Student: A phenylalanine sits on a strand in this site, offering a binder its aromatic ring. What protein does it belong to?

Tutor: The target is a gamma-butyrobetaine hydroxylase-like N-terminal domain-containing protein from Pseudomonadota, paired here with an 82-residue minibinder. All structures and effects come from comparing computed models of the interface, not from measurement.

Student: Here is the target: MSEAPERIAVTNDRSDLRLTFAQGEPLTLSAHRLRAACKCAHCTRARIDNTFPATFEFLSITDVVPQGHFGINIAFSDGHARGIYPWSYLRAIAAA

And the starting binder, our first working design: SREEVKRRLERRNSRHLGVPVEVDLSDMDEEDVEIAEELLNRGARVSVEPQPGNRANLTFYDKDGEILMVVALPGFRLLRHQ

Computed backbone of the complex, before any changes:
């Protein structure tokens, strides 16, 4: 299980998620990268059916809700809010 | 089916957690259940993270350990014997 961050923040323009850990470098992930990486059931269906969008326009992060020590739920300005992101997955997105 | 998905999740998570569990899919979105069943039928592995309020988060993985899906399970609790 990946370690939870010490601090979770969204930048003032709502374009980026920032994770700060007790040790190591902070991670910064754009709304576009997070939305493109969403693994909710709707996005999974879209990938299976080859209908997942190639690009997303003008995304911002509208909410971040902790899911215990597991990760976070992220809502986006396009109305998409089903995504749950485990800490290990957020690190994987950042490393890609 | 919902009943088959419920059985698979209860069996798998009871083994993983070392205690019996109860899964209730009645409040789970039908599409979430349908995709979960499709992934299980394709051999996906599943893990559970319990959450407060008799809920959980489920993560489905492929054979290489890559995440296929993460969804909320609104009816989940550990069953403990006296």
């Amino acid at each position: 299980m990946s370690e939870a961050p010490e601090r979770i923040a969204v930048t003032n323009d709502r374009s980026d998620l920032r994770l700060t850990f007790a040790q190591g470098e902070p991670l910064t992930l754009s709304a576009h990268r997070l939305r493109a990486a969403c693994k909710c059931a709707h996005c999974t269906r879209a990938r299976i059916d080859n209908t997942f969008p190639a690009t997303f326009e003008f995304l911002s992060i509208t909410d971040v809700v902790p899911q215990g020590h597991f990760g976070i739920n992220i809502a986006f300005s396009d109305g998409h809010a089903r995504g749950i992101y485990p800490w290990s997955y957020l690190r994987a997105i950042a490393a890609a | 089916s919902r009943e088959e998905v419920k059985r698979r999740l209860e069996r798998r998570n009871s083994r993983h957690l070392g205690v019996p569990v109860e899964v209730d899919l009645s409040d789970m979105d039908e599409e979430d259940v349908e995709i979960a069943e499709e992934l299980l039928n394709r051999g996906a592995r599943v893990s559970v993270e319990p959450q407060p309020g008799n809920r959980a988060n489920l993560t489905f993985y492929d054979k290489d350990g890559e995440i296929l899906m993460v969804v909320a399970l609104p009816g989940f609790r550990l069953l403990r014997h006296q």

In the binder, Glu31 on helix 2 hydrogen-bonds to target His42. Val70 on strand 4 pairs backbones with target Lys39 and rests against Phe70, Ile84 and Pro86. What happens to binding with Glu31Trp and Val70Ala?

Tutor: It is predicted to get much weaker. Trp31 leans on target His42 without the hydrogen bond. Ala70 keeps the backbone pairing and target Ile84 but loses Phe70 and Pro86, probably leaving that hydrophobic patch underfilled. Either substitution could be responsible.

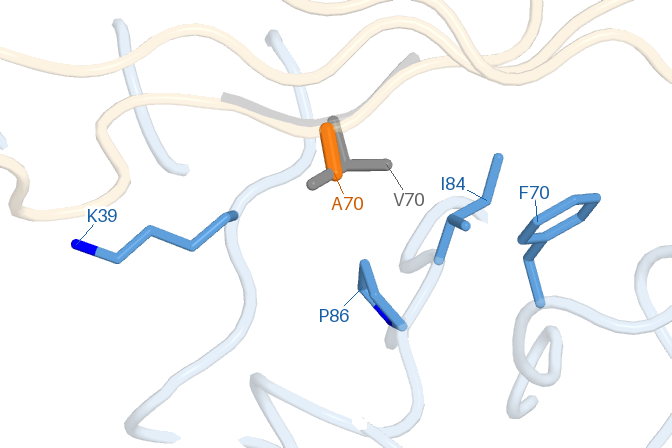
Val70Ala, with the old side chain gray, the new one orange, and target Lys39, Phe70, Ile84 and Pro86 blue. Dashes in these pictures mark polar contacts in a single prediction; a bond that most other predictions lack is treated as absent in the text.

Student: Binder Ile35, on helix 2, touches target Thr44 and Arg45. Should Ile35Met go into affinity maturation, along with Val70Met at the hydrophobic patch?

Tutor: Optional; predicted binding seems unaffected, so the working design stands. Met35 adds target Ala41 and Ile48, while Met70 trades Phe70 and Ile84 for Lys39 and Tyr89. A gain and a loss may cancel.

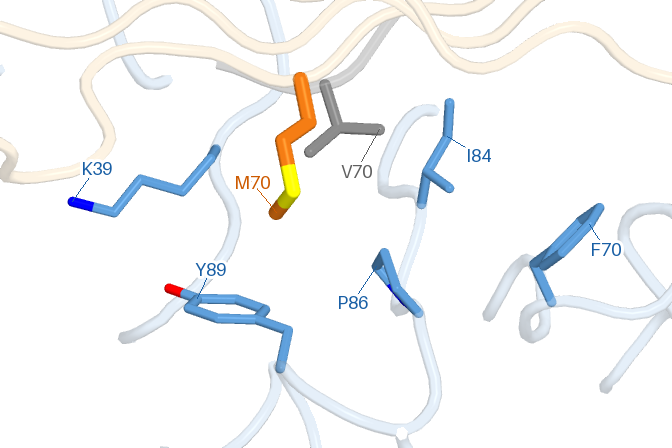
Val70Met with target Lys39, Phe70, Ile84, Pro86 and Tyr89.

Student: Binder Leu68, on strand 4, hydrogen-bonds through its backbone to target Thr44, which Ile35 also touches. Could Ile35Asn with Leu68Phe give a tighter hold?

Tutor: No, a far looser predicted hold. Asn35 hydrogen-bonds to target Arg45 and the Ala41 backbone, and Phe68 meets Thr44 and Ile48, but binder Ile67 loses target Lys39. A polar group may be a poor replacement for hydrophobic packing, or the ring may displace the neighbouring loop.

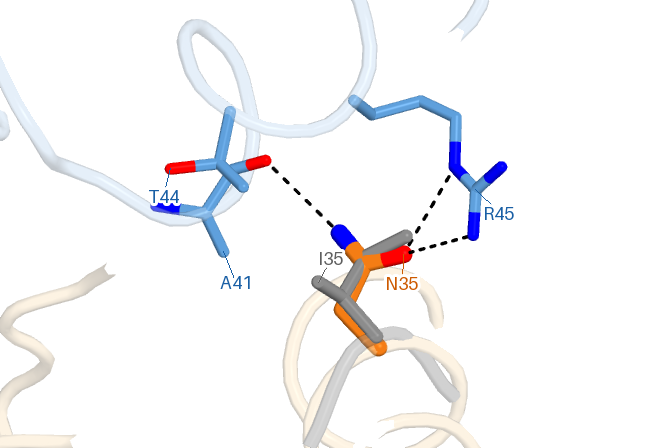
Ile35Asn with target Ala41, Thr44 and Arg45.

Student: Along the strand from Leu68 and its backbone bond, binder Ala72 grazes target Ile84. Does binding get worse or better with Leu68Tyr and Ala72Val?

Tutor: Worse, the models suggest. Tyr68 keeps the bond without adding contacts, and Val72 settles against target Ile84, while binder Val71 leaves target Ala41. The extra bulk may shift the strand.

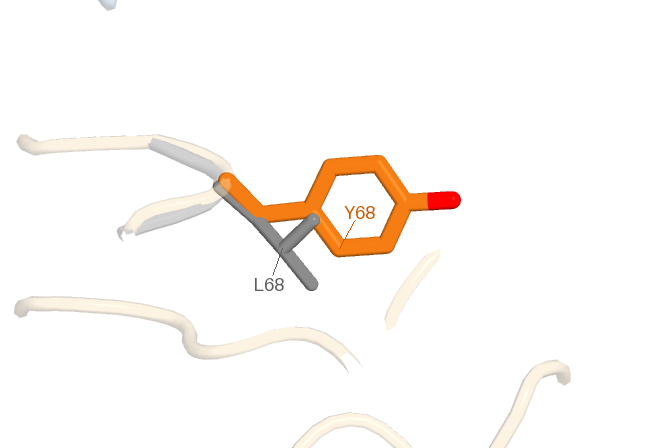
Leu68Tyr, with no target residue near enough to draw.

Student: If Ile35Phe were made beside target Thr44 and Arg45, and Val70Glu at the hydrophobic patch, would you call the binder stronger or weaker?

Tutor: Far weaker, by prediction. The models cannot place this variant reliably, so there are no contacts to read. Burying a charge is plausibly costly, and the ring may also crowd the target's helix.

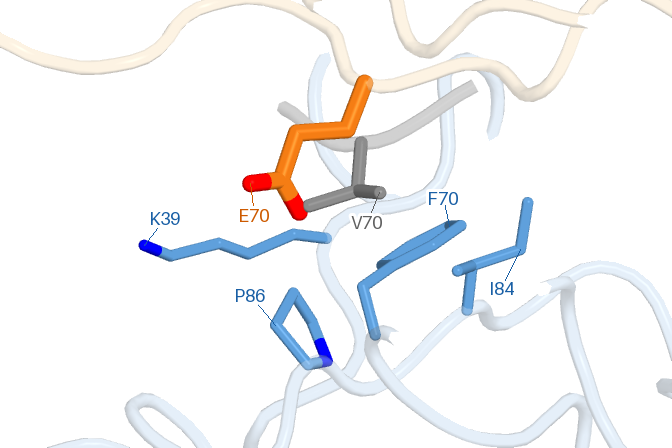
Val70Glu with target Lys39, Phe70, Ile84 and Pro86.

Student: Binder Met69, on strand 4, lies against target Ala41 and Thr44, on the helix Ile35 touches. Do Ile35Tyr and Met69Trp leave binding intact?

Tutor: No, they severely impair predicted binding. Again no trustworthy arrangement emerges. Perhaps these large rings cannot both fit against that helix.

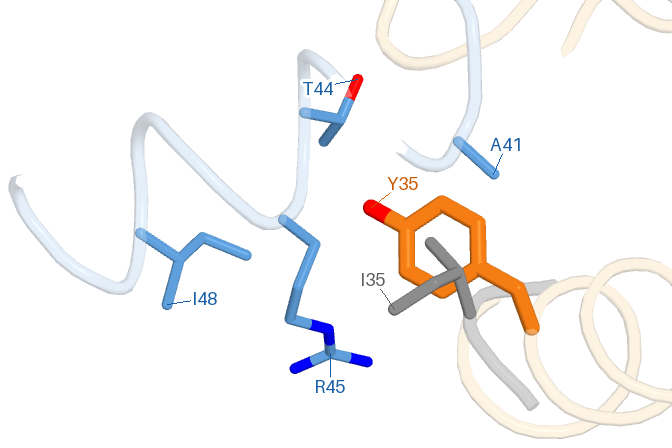
Ile35Tyr with target Ala41, Thr44, Arg45 and Ile48.

Student: Binder Glu49, on strand 2, touches target Phe70. What happens if we go with Glu49His, plus Ile35Met facing the target's helix?

Tutor: Predicted binding improves, and both enter the working design. Met35 spans target Ala41, Thr44, Arg45 and Ile48, and binder Arg42 also reaches Ile48. His49 stays against target Phe70. A flexible chain probably follows the helix well, and histidine may suit an aromatic neighbour better than glutamate does, but neither earns sole credit.

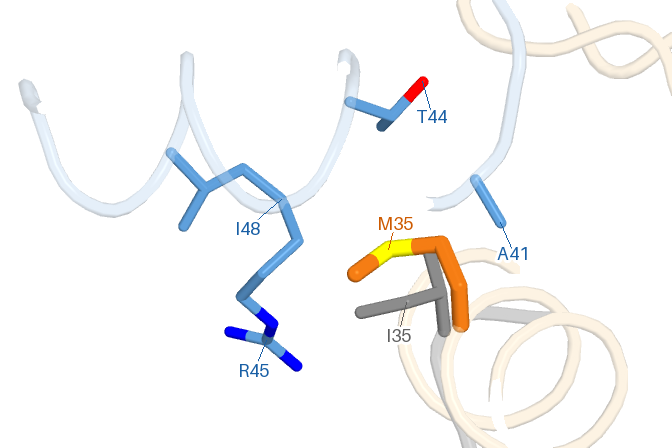
Ile35Met with target Ala41, Thr44, Arg45 and Ile48.

Student: Binder Val70 still covers the patch, while Val71 now only brushes target Ala41 and Ile84. Should Val70Met and Val71Phe go into affinity maturation?

Tutor: No; they seem to undermine predicted binding badly. Met70 again leaves target Phe70 and Ile84, Phe71 hardly reaches Ile84, and binder Gln51 loses its hydrogen bonds to the target backbone at Gln67 and Gly68. Val70Met was tolerated earlier, so Phe71 is suspect, unless Ile35Met masked a cost then.

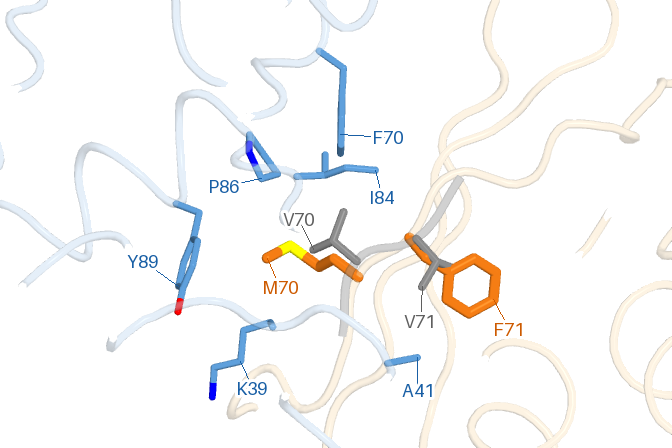
Val70Met and Val71Phe with target Lys39, Ala41, Phe70, Ile84, Pro86 and Tyr89.

Student: Binder Ile67, in a loop, touches target Lys39 and Tyr89, with a backbone hydrogen bond to Lys39. Binder Val48, on strand 2, has no lasting target contact. Could Val48Ala and Ile67Val tighten the hold?

Tutor: Yes, the modelled hold is tighter, and both join the working design. Val67 keeps the same partners, Ala48 stays out of contact, and binder Gln51 loses its bond to target Gly68. The contacts do not explain this gain.

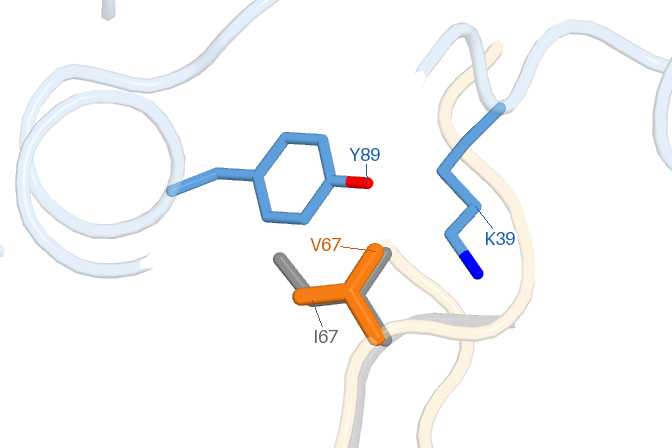
Ile67Val with target Lys39 and Tyr89.

Student: With binder Met35 spanning the target's helix and Val70 on the patch, is binding worse or better after Met35Leu and Val70Ile?

Tutor: Worse is the prediction. Ile70 adds packing against target Lys39 and Tyr89, but Leu35 misses Ile48. Binder Leu39 also loses target Thr44, and binder Met69 loses target Cys40. Shape seems to matter even among similar hydrophobic residues.

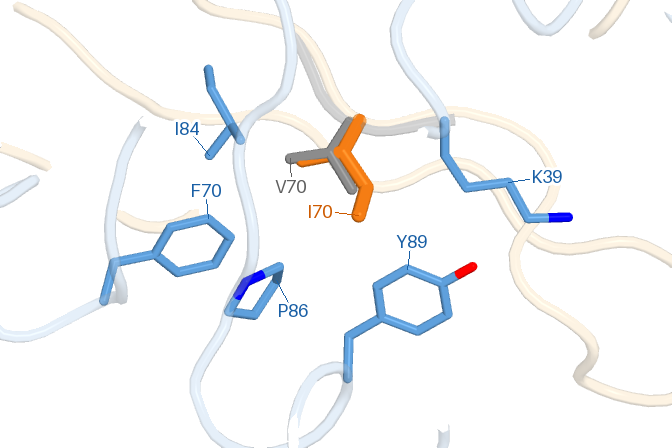
Val70Ile with target Lys39, Phe70, Ile84, Pro86 and Tyr89.

Student: Binder Asn57, on strand 3, touches target Phe70, and Ala72 skims target Ile84. Would Asn57Phe with Ala72His make a stronger or weaker binder?

Tutor: Neither; it is predicted to be comparable, so neither is kept. Phe57 meets target Gln67, Phe70 and Ile84, while His72 stays peripheral. Binder Gln51 loses its bond to Gln67, possibly offsetting the new packing.

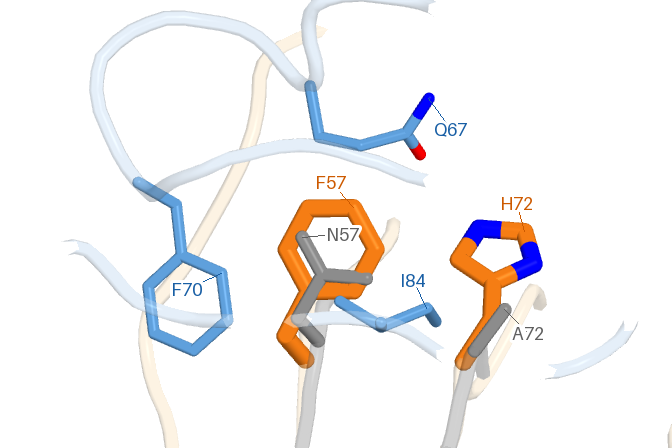
Asn57Phe and Ala72His with target Gln67, Phe70 and Ile84.

Student: Binder Arg42, on helix 2, now just grazes target Ile48, as Val71 does target Ala41 and Ile84. Do Arg42Tyr and Val71Asp leave binding intact?

Tutor: Yes, essentially untouched in the models, and the working design stands. Tyr42 makes no consistent contact, and Asp71 remains marginal, perhaps exposed enough to keep its charge in water.

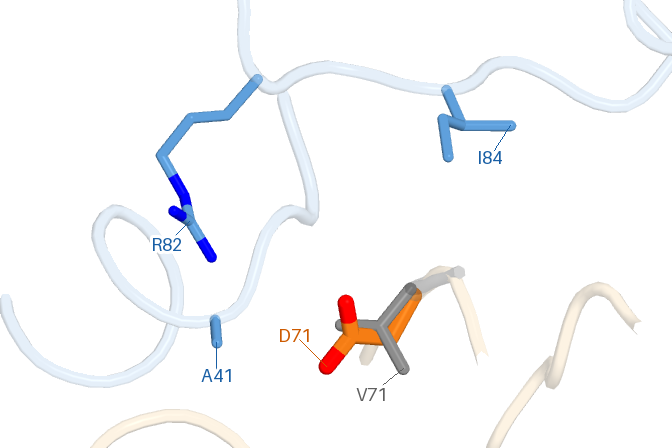
Val71Asp with target Ala41, Arg82 and Ile84.

Student: Binder Gln51, on strand 2, bonds to the backbone of target Gln67, and Met69 covers target Cys40, Ala41 and Thr44. What happens with Gln51Glu and Met69Ile?

Tutor: Predicted binding gets weaker. Glu51 loses that bond, although binder Asn57 gains one to target Gln67. Ile69 retains only Thr44, suggesting that a shorter, branched chain lacks the reach. Either loss could matter.

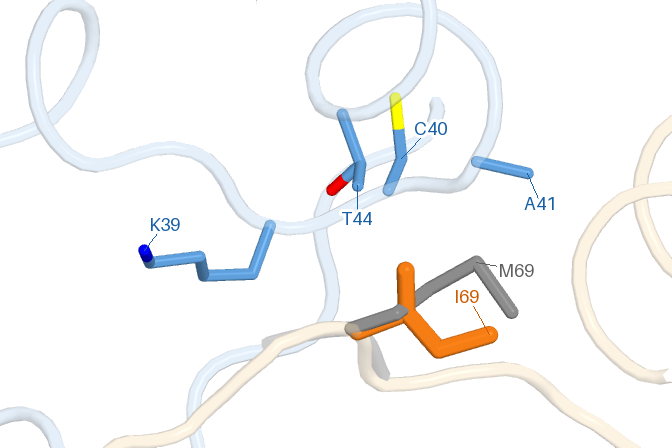
Met69Ile with target Lys39, Cys40, Ala41 and Thr44.

Student: Binder Glu38, on helix 2, forms a salt bridge with target Arg45, which Met35 also touches. Should Met35Phe and Glu38Tyr go into affinity maturation?

Tutor: No; they are expected to undermine binding greatly. Both rings touch target Ile48, but the bridge disappears and Phe35 misses Ala41 and Thr44. Rigid rings probably follow this helix poorly, and the lost charge may contribute.

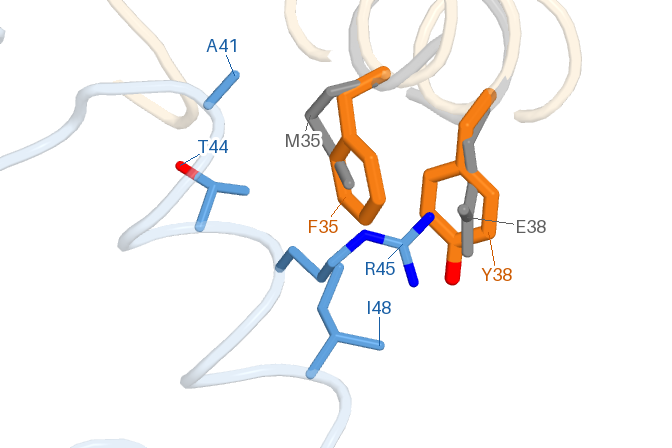
Met35Phe and Glu38Tyr with target Ala41, Thr44, Arg45 and Ile48.

Student: Binder Glu31 bonds to target His42, and Val67 touches target Lys39 and Tyr89. Could Glu31Met and Val67Leu give a tighter hold?

Tutor: No, the computed hold stays similar, and neither is adopted. Leu67 preserves the existing contacts. Met31 lies against target Ala41 and His42, which may compensate for the missing hydrogen bond.

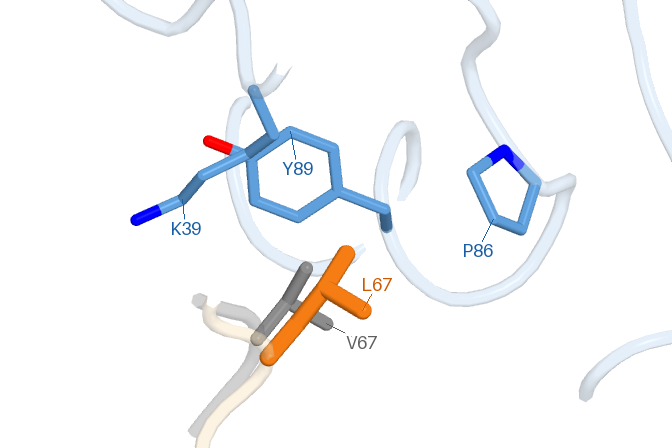
Val67Leu with target Lys39, Pro86 and Tyr89.

Student: Does binding get worse or better with Glu31Ser, beside target His42, and Asn57Phe, beside target Phe70?

Tutor: Most likely neither, by prediction, so the working design stays. Ser31 hydrogen-bonds to target His42 and Arg82, apparently an adequate stand-in. Phe57 again broadens its packing while binder Gln51 loses its bond.

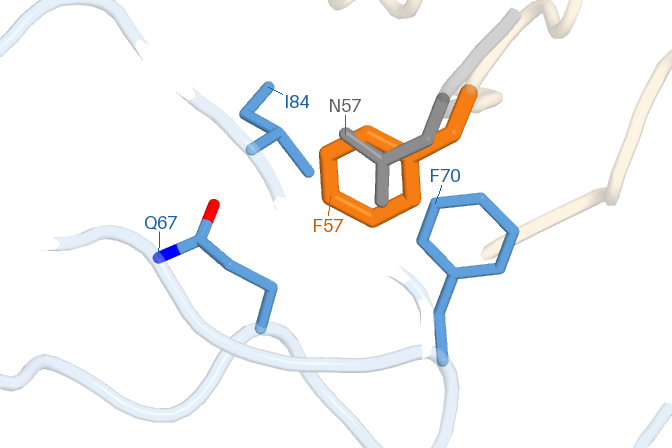
Asn57Phe with target Gln67, Phe70 and Ile84.

Student: Binder Leu39, on helix 2, touches target Thr44. With Leu39Met, and Glu31Ala at the His42 contact, is the binder stronger or weaker?

Tutor: Neither; predicted binding is comparable, and nothing carries forward. Met39 keeps target Thr44, Ala31 scarcely reaches His42, and binder Glu38 loses its salt bridge. Binder Met35 also slips off target Ile48, so none of those lost contacts looks indispensable.

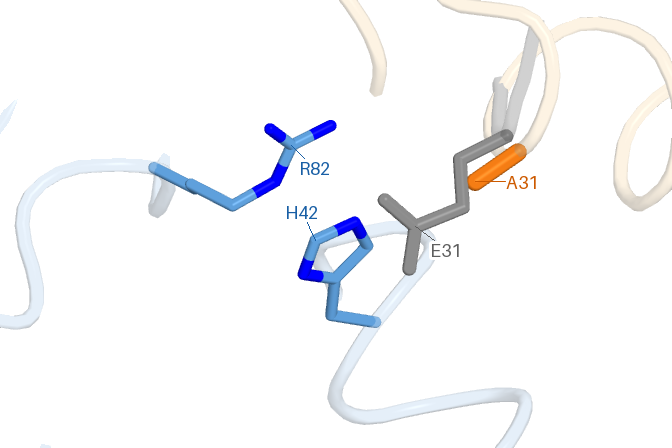
Glu31Ala with target His42 and Arg82.

Student: Binder Arg12, on helix 1, has no regular target partner, while Gln51 bonds to target Gln67. Do Arg12Ala and Gln51Glu leave binding intact?

Tutor: Yes, predicted binding is essentially unchanged, and neither is kept. Ala12 remains uninvolved. Glu51 touches target Gly68 and bonds to the backbone of His69 and Phe70, while binder Asn57 bonds to target Gln67. This tolerance makes Met69Ile the likelier cause of the earlier loss, though Glu51 sits differently there.

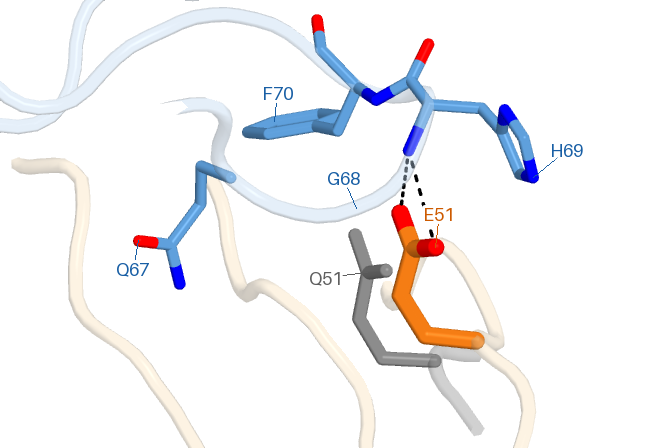
Gln51Glu with target Gln67, Gly68, His69 and Phe70.

Student: Which design comes out best overall?

Tutor: The one carrying Ile35Met, Val48Ala, Glu49His and Ile67Val. Its interface is confidently modelled, and it is predicted to bind far better than the start.

Its sequence is: SREEVKRRLERRNSRHLGVPVEVDLSDMDEEDVEMAEELLNRGARVSAHPQPGNRANLTFYDKDGEVLMVVALPGFRLLRHQ

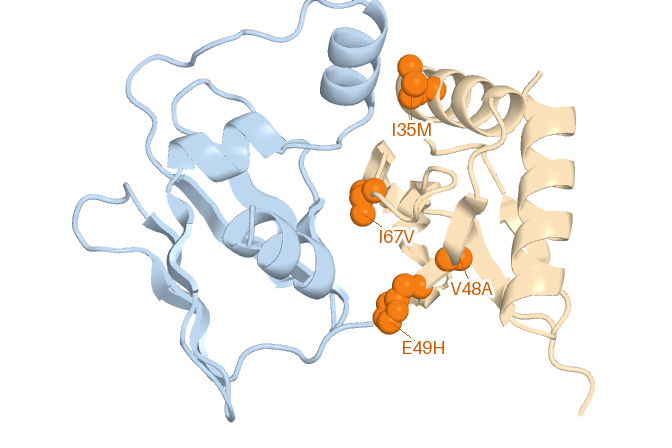
The final complex, with the target pale blue, the binder pale orange and side chains that differ from the start as orange spheres.

Student: So what does this target want from a binder?

Tutor: The predictions favor backbone hydrogen bonds from binder positions 67, 68 and 70 to target Lys39 and Thr44, flanked by well-fitted hydrophobic side chains. That means valine at 70 against target Phe70, Ile84 and Pro86, and flexible methionines at 35 and 69 along the target's helix. They also favor binder His49 beside target Phe70, and Val67 with Ala48, though each gain comes from a pair of substitutions.

Around that core, the favored design keeps acidic residues: binder Asp29 and Asp32, never varied, pair with target Arg82, and Glu38 with target Arg45. Binder position 31 looks fairly tolerant.

Judging from paired substitutions, the predictions discourage rings or asparagine at binder position 35, rings at 68, 69 or 71, isoleucine at 69, and alanine or glutamate at 70, where larger chains show no benefit either. They favor fit over added bulk.